Mutational analysis of a minibinder against flagellar protein FlbT

The binder covered a mixed surface of the flagellar protein FlbT from Hydrogenophilales, running from a few strand residues across a largely hydrophobic helical face to an acidic short helix and loop. All structures were modelled, and statements about binding describe the predicted quality of the interface, with no experiment behind them.

Target sequence, possibly a single domain of the protein: MPLRLTLRPREKFFLNGAVVVNGETRAELTLLNDAAILREKDILSEAAVDTVCKQVYFLVQLIYIDPRNLADYQAKLGEALAHVAQSIPAAMSDLEQIRVSISEGDYYHALKIARKLISIERELLDHAE

Starting binder, 87 residues: SAFAIHAAYSGLSTEEYADSTVDELADRFERGIERGPRAALREARRVLNALEFLQSVHGEYLSPENLERIEEFKRRLRRAIRELAAQ

In silico complex, binder last:
Amino acid sequence: MPLRLTLRPREKFFLNGAVVVNGETRAELTLLNDAAILREKDILSEAAVDTVCKQVYFLVQLIYIDPRNLADYQAKLGEALAHVAQSIPAAMSDLEQIRVSISEGDYYHALKIARKLISIERELLDHAE
Amino acid sequence: SAFAIHAAYSGLSTEEYADSTVDELADRFERGIERGPRAALREARRVLNALEFLQSVHGEYLSPENLERIEEFKRRLRRAIRELAAQ
Repeated sequence: MPLRLTLRPREKFFLNGAVVVNGETRAELTLLNDAAILREKDILSEAAVDTVCKQVYFLVQLIYIDPRNLADYQAKLGEALAHVAQSIPAAMSDLEQIRVSISEGDYYHALKIARKLISIERELLDHAE
Repeated sequence: SAFAIHAAYSGLSTEEYADSTVDELADRFERGIERGPRAALREARRVLNALEFLQSVHGEYLSPENLERIEEFKRRLRRAIRELAAQ
């Protein structure tokens, strides 16, 4: 199904290995087939990766934007998933869905679940304060 | 590489992006120190975790100068963690 994107002036986003910047005016794009896309709000930078759930998200992000190097990231993702399982046992179903999604090549779905994990972790850390 | 893509998104070379990442983490630790020993300990642990993860995932793309800077910062953080955790 086509994906429609509305871009703000000067908005940057990731598209299939390229960093794209919009021009001076609002633009509408329609993607007619599948592509790896990350909007600014979806990108987690290296400096922000300071918890294990953010490590999971970041590794899935890398797989999504650079799937040719999946093997390089899989062992590290497995380690990070194991740490989340120890820290947040209630997340086991979500962790399994991430593993399944990666095995099926559905990296965007895995990324959405990983974002949910960050929210759960944030709630837990906020309660501990 | 994915590291180069993130550098491009920031408008930086890969060496500049690595330095900027370390700068940001150093600023976080400094702000933690200013808030007190409990905050300093928390930020030191989180910043150390972020640096170790950066090296783990992107180490082969870091220049010798980047790595030297990171290793020096990690030593400072480990020392701070030992001292603050002992209180």

In the starting model, binder helix 1 lay against target K12, F14, V19, I43 and I65. Helix 2 crossed target E46 and A47, and helix 3 ran from target D50 to F58, L59 and L62. Each step mutated the current lead, initially the starting binder, and was compared with it. Mutations always refer to the binder.

Step 1. S1R/R28Y/S56A was predicted to diminish binding sharply. Binder R28, in helix 2, had formed a salt bridge with target D50, while the serines had only grazed target D66 and K76. The variant could not be placed reliably on the target. Tyrosine cannot supply arginine's charge, which made R28Y a plausible cause, although it was not tested alone.

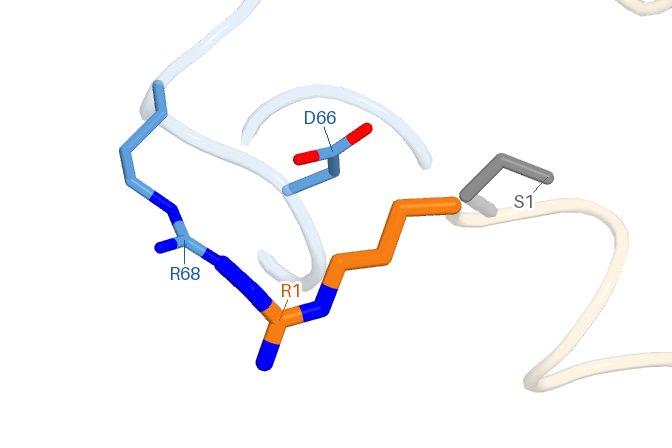
S1R near target D66 and R68, with the old side chain in gray, the new one in orange and target residues in blue. In every panel, a dashed line is a polar contact in that particular model; the description keeps to bonds found in a majority of the models.

Step 2. With F3N/H58F, predicted binding was improved, and the variant became the current lead. In helix 3, binder H58 had hydrogen-bonded to target E46 and rested against L62. Phenylalanine gave up that bond but packed against target E46, F58 and L62, and binder A50 and L54 gained contact with target V49. In helix 1, N3 largely lost its predecessor's contact with E46. Better nonpolar packing may explain the gain, but the two mutations were not separated.

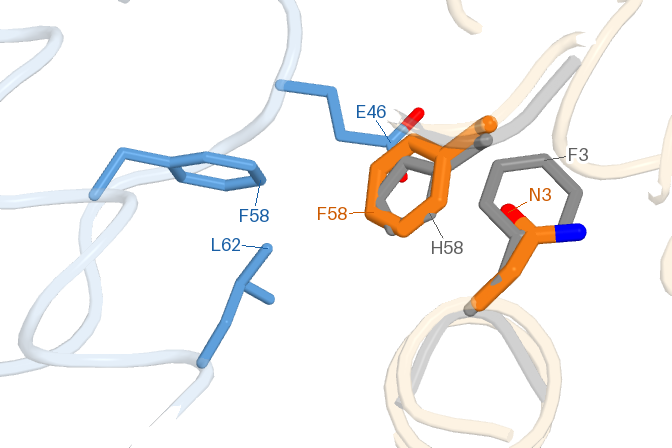
H58F and F3N, shown with target E46, F58 and L62.

Step 3. The predicted effect of T21M/N49S was strongly negative. In helix 2, methionine kept threonine's contacts with target E46 and A47. In helix 3, the shorter serine lost the hydrogen bond from binder N49 to the backbone of target D50, and the new packing on target V49 disappeared. Helix 3 may have been less well seated, though a cost from methionine could not be excluded.

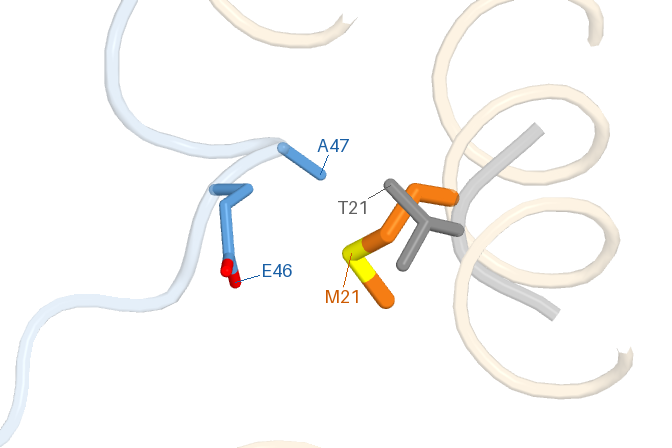
T21M beside target E46 and A47.

Step 4. A2P/Y61K left predicted binding essentially unchanged. Binder A2, early in helix 1, had touched target L62, I65 and D66 and made a backbone hydrogen bond to D66. Proline, which has no backbone NH, kept only the L62 contact. Loop position 61 had no stable target contact in either form. The salt bridge from binder R46 to target D50 also lapsed, suggesting that neither polar link was essential. The lead was retained.

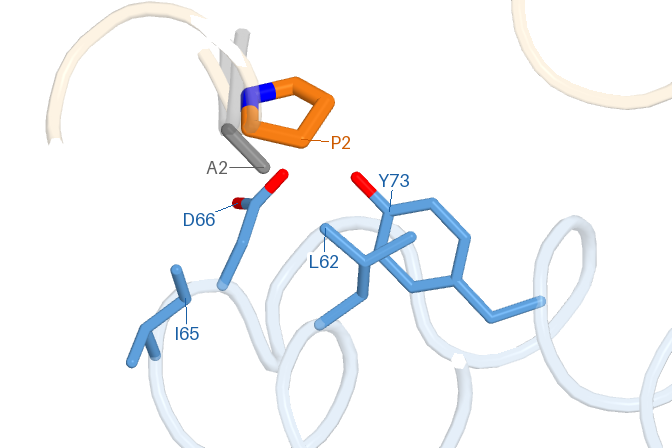
A2P with target L62, I65, D66 and Y73.

Step 5. A2H/H6D/F58K made little difference to predicted binding and was not adopted. In helix 1, H2 lost alanine's contacts, and D6 lost histidine's hydrogen bond to target Q61 and its packing on target F58 and I65. Binder K58 traded hydrophobic contacts for a salt bridge with target E46, while binder Y9 gained contact with target F13 and E40. These gains may have offset the losses.

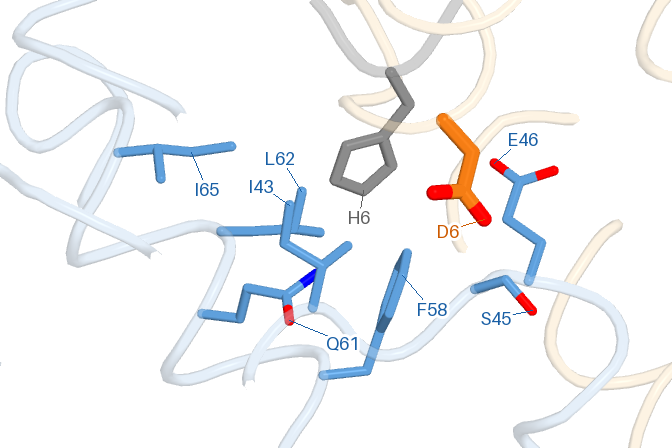
H6D among target I43, S45, E46, F58, Q61, L62 and I65.

Step 6. H6F/S10A/N49L was predicted to boost binding, and all three mutations were carried forward. Binder F6 gave up the hydrogen bond to target Q61 but packed against target F14, F58, Q61, L62 and I65, a mostly nonpolar patch well suited to a phenyl ring. Binder L49 replaced a hydrogen bond to the target backbone with packing on target D50, T51 and Q55. Position 10 still only brushed target K12. Broader packing at positions 6 and 49 was the likely source of the gain.

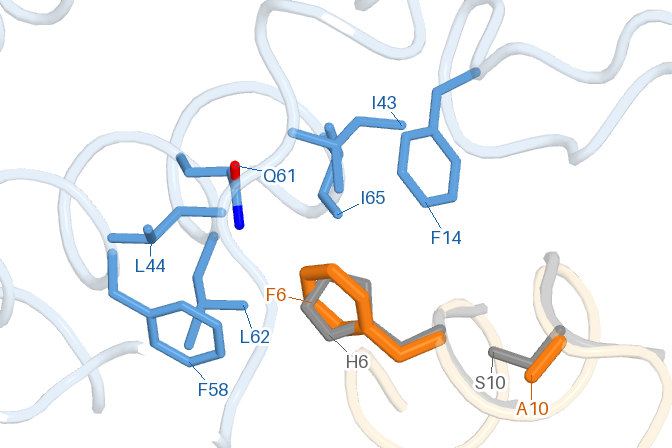
H6F and S10A, with target F14, I43, L44, F58, Q61, L62 and I65.

Step 7. Predicted binding was reduced by T21M/S56G. This time binder M21 touched target E46 but no longer A47. In helix 3, G56 made a backbone hydrogen bond to target K76, while neighboring binder V57 lost its packing there. A second decline with T21M suggested that methionine fitted poorly, although glycine could also have destabilized the helix.

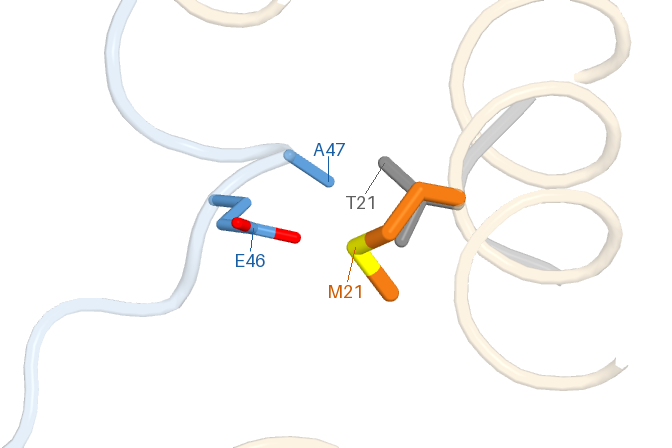
T21M next to target E46 and A47.

Step 8. Y17Q/E24P/L25V was far inferior by the computed score. All three positions lay in helix 2, where Y17 had rested on target E46, and E24 and L25 on target A47. No dependable binding pose emerged. A proline within the helix, together with smaller side chains at the other two sites, may have disrupted this contact face.

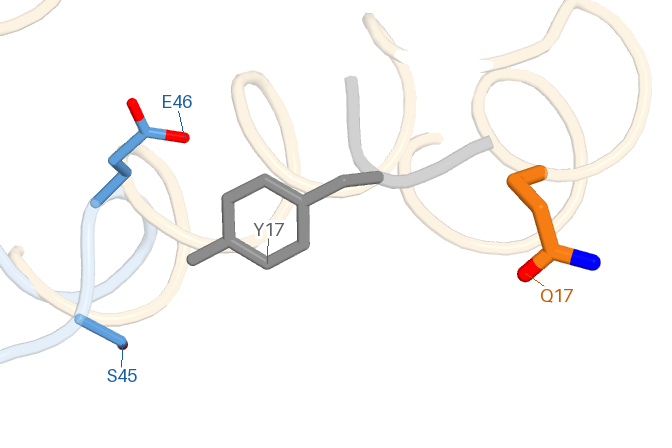
Y17Q near target S45 and E46, with the variant superimposed on the lead's pose.

Step 9. For I5M/R46E, predicted binding was about the same, and the lead stayed in place. In helix 1, methionine extended isoleucine's contact with target F14 to G17, I65 and D66. In helix 3, binder R46 had lain against target D50, and glutamate put a like charge beside that aspartate. Either added packing balanced the repulsion or both effects were small.

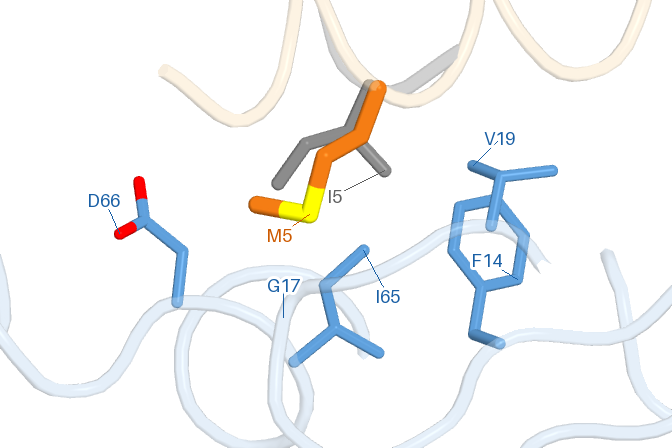
I5M with target F14, G17, V19, I65 and D66.

Step 10. A10I/Y17F/R28Y had a large negative predicted effect. Binder A10 had been at the fringe of target K12, Y17 had packed on target E46, and R28 had paired with target D50. As in step 1, which shared R28Y, the model found no reliable placement. The repetition strengthened the suspicion that losing this charge pair was costly, without proving it.

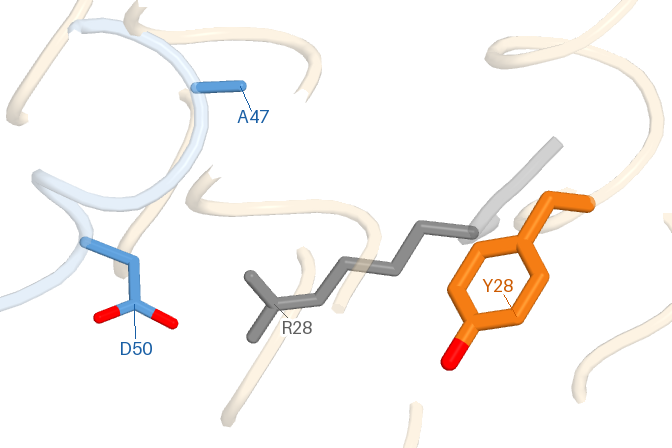
R28Y near target A47 and D50, with the variant overlaid on the lead's pose.

Step 11. Predicted binding fell steeply with F6H/R28N. Restoring histidine at binder position 6 recovered the hydrogen bond to target Q61 but shrank the packing to target F58 alone. Binder N28, short and neutral, lost the salt bridge to target D50 and made no lasting contact. Both losses could have contributed.

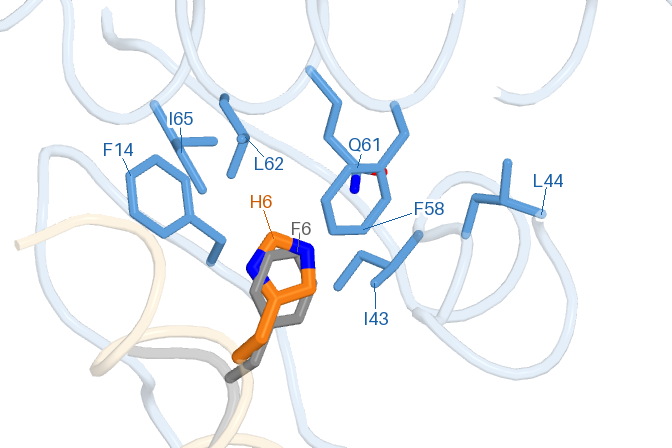
F6H among target F14, I43, L44, F58, Q61, L62 and I65.

Step 12. G11A/E24L/F53A was predicted to diminish binding greatly. Binder F53, in helix 3, had packed against target V49, Q55, F58 and L59, a site that alanine is too small to fill. Loop residue G11 had only skimmed target K12, and E24 had rested on target A47. The variant's position on the target was uncertain. Removal of the ring was the most evident explanation, but it was not isolated.

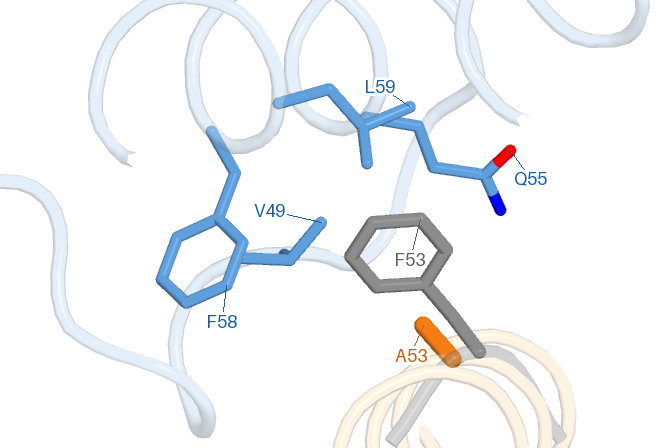
F53A with target V49, Q55, F58 and L59, the variant being overlaid on the lead's pose.

Step 13. Predicted binding was effectively unchanged by N3D/R28K, and neither mutation was kept. Binder D3 lost a marginal contact with target E46. Binder K28 replaced the salt bridge to target D50 with a hydrogen bond to the backbone of target A47. Set against the tyrosine and asparagine variants, this suggested that a long, positive side chain near this acidic stretch mattered more than the exact pairing.

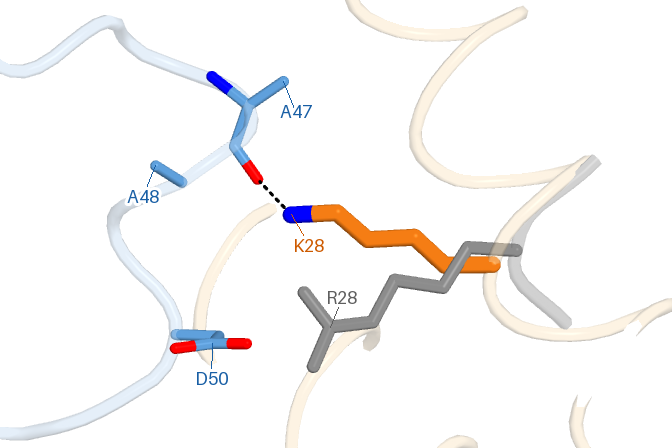
R28K beside target A47, A48 and D50.

Step 14. By the computed score, S1M/T21P/R46Q was markedly inferior. Binder M1 had no persistent contact, and Q46 still lay against target D50, as arginine had. P21 kept target E46 but lost A47. Helix 1 contacts also shifted, with binder Y9 leaving target K12, backbone hydrogen bond included, for Q61 and I65. Since position 46 had tolerated glutamate in step 9, distortion of helix 2 by proline seemed the likelier cause.

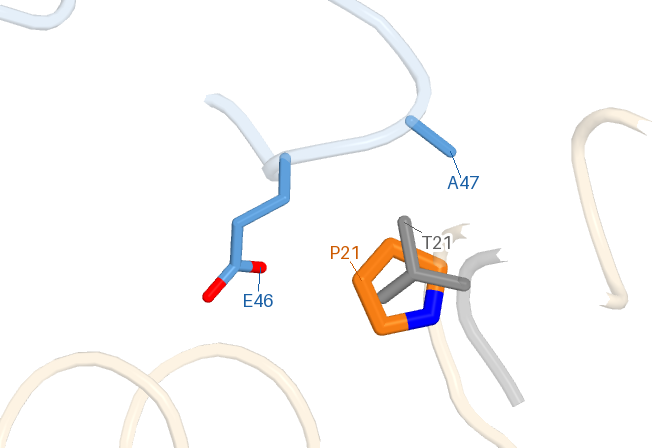
T21P with target E46 and A47.

Step 15. I5F/Y9E reduced predicted binding. Binder F5 extended its packing from target F14 to V19, I43 and I65. Binder E9 kept the backbone hydrogen bond to target K12 but lost tyrosine's packing on K12, F14, V19 and I43, and it brought a negative charge close to target E40. The added ring at position 5 apparently did not compensate for these changes at position 9.

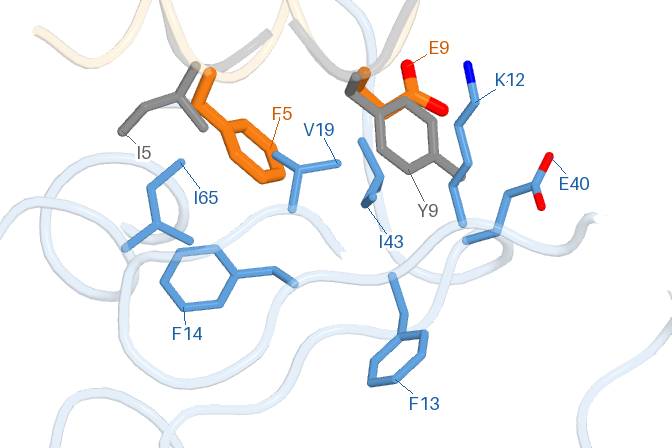
Y9E and I5F, with target K12, F13, F14, V19, E40, I43 and I65.

Step 16. The predicted effect of A10Y/F58R was positive, and the variant became the current lead. Binder R58 exchanged packing on target E46, F58 and L62 for a salt bridge with E46, as lysine had in step 5. Binder Y10 made only light contact with target K12, I43 and S45. Binder T21 gained a hydrogen bond to E46, and I5 reached target D66. Better polar pairing around E46 was a reasonable explanation, though the tyrosine may have helped.

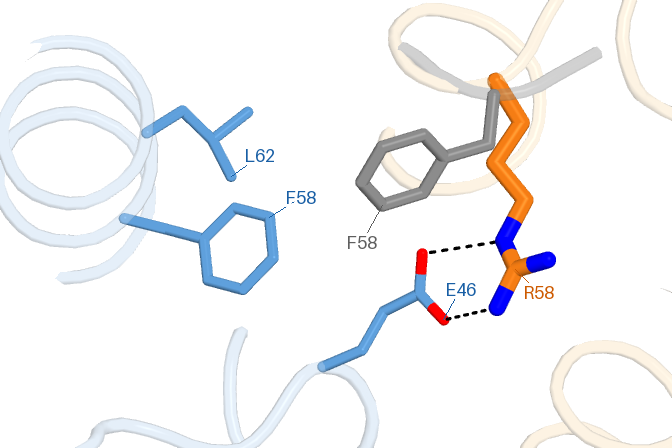
F58R with target E46, F58 and L62.

Step 17. Y9L/Y10A/T21I was inferior to the current lead by the computed score. Binder L9 kept the backbone bond to target K12 and the packing on V19 and I43, but it touched F13 in place of K12 and F14. A10 retained just a faint contact with K12. Binder I21 still packed on target E46 and A47 but had no hydroxyl to bond with E46. Binder A2 also lost its hold on target L62 and D66. The decline may have reflected several modest losses.

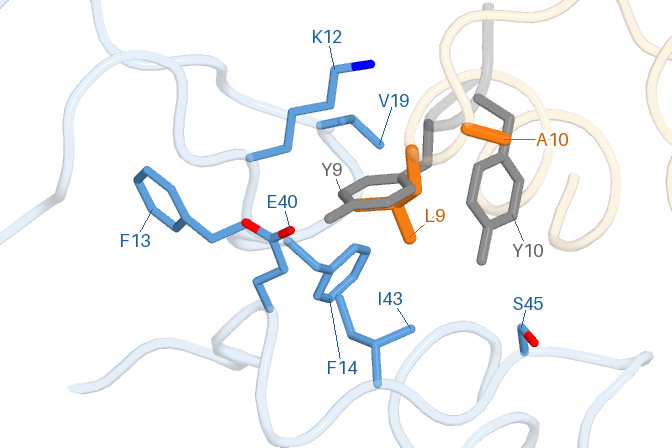
Y9L and Y10A, with target K12, F13, F14, V19, E40, I43 and S45.

Step 18. A2D/A50G was predicted to diminish binding. Binder D2 lost alanine's packing on target L62 and D66 and the backbone bond to D66, and the hydrogen bond from binder T21 to target E46 disappeared. In helix 3, position 50 made little contact before or after. Proline and histidine had been tolerated at position 2, so an acid near target D66, or helix weakening by glycine, explained the result better than lost packing did.

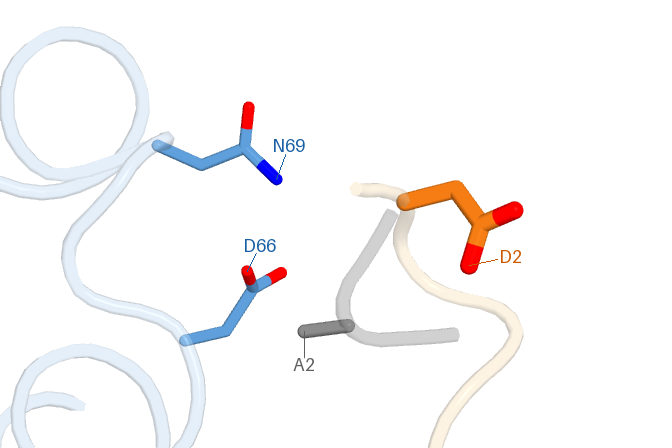
A2D near target D66 and N69, with the previous binder overlaid on the new pose.

The best design overall came from step 16. It differed from the start by F3N/H6F/S10Y/N49L/H58R, had a confidently modelled interface, and was predicted to bind far better.

Final binder: SANAIFAAYYGLSTEEYADSTVDELADRFERGIERGPRAALREARRVLLALEFLQSVRGEYLSPENLERIEEFKRRLRRAIRELAAQ

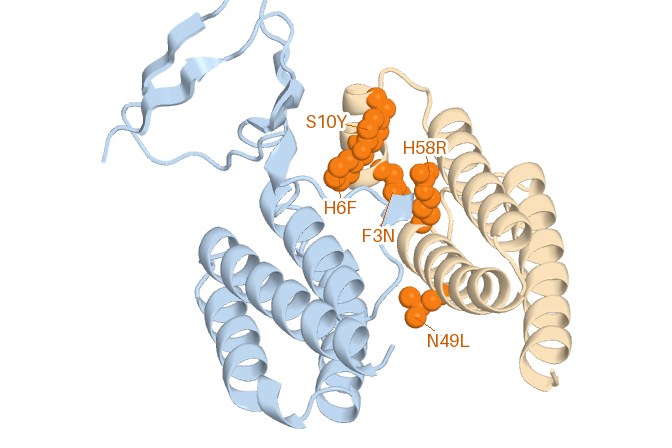
The final complex, with the target in pale blue, the binder in pale orange and side chains that differ from the start as orange spheres.

Taken together, the predictions favored large nonpolar side chains on the target's hydrophobic surface, although every step combined mutations and individual roles remained inferences. Binder F6 covered target F14, L62 and I65, Y9 covered target K12, F14, V19 and I43, and F53 sat against target V49, Q55, F58 and L59. Binder I5 and L49 extended this packing. On the acidic side, the predictions favored arginine at binder position 58 opposite target E46, arginine or lysine at position 28 near target A47 and D50, and the small, hydroxyl-bearing T21 against E46 and A47. Binder positions 3 and 46 appeared more tolerant. The changes to avoid, by the same predictions, were removing the rings at positions 9 or 53, neutralizing position 28, placing acids near target E40 or D66, and introducing proline into helix 2 or glycine into helix 3.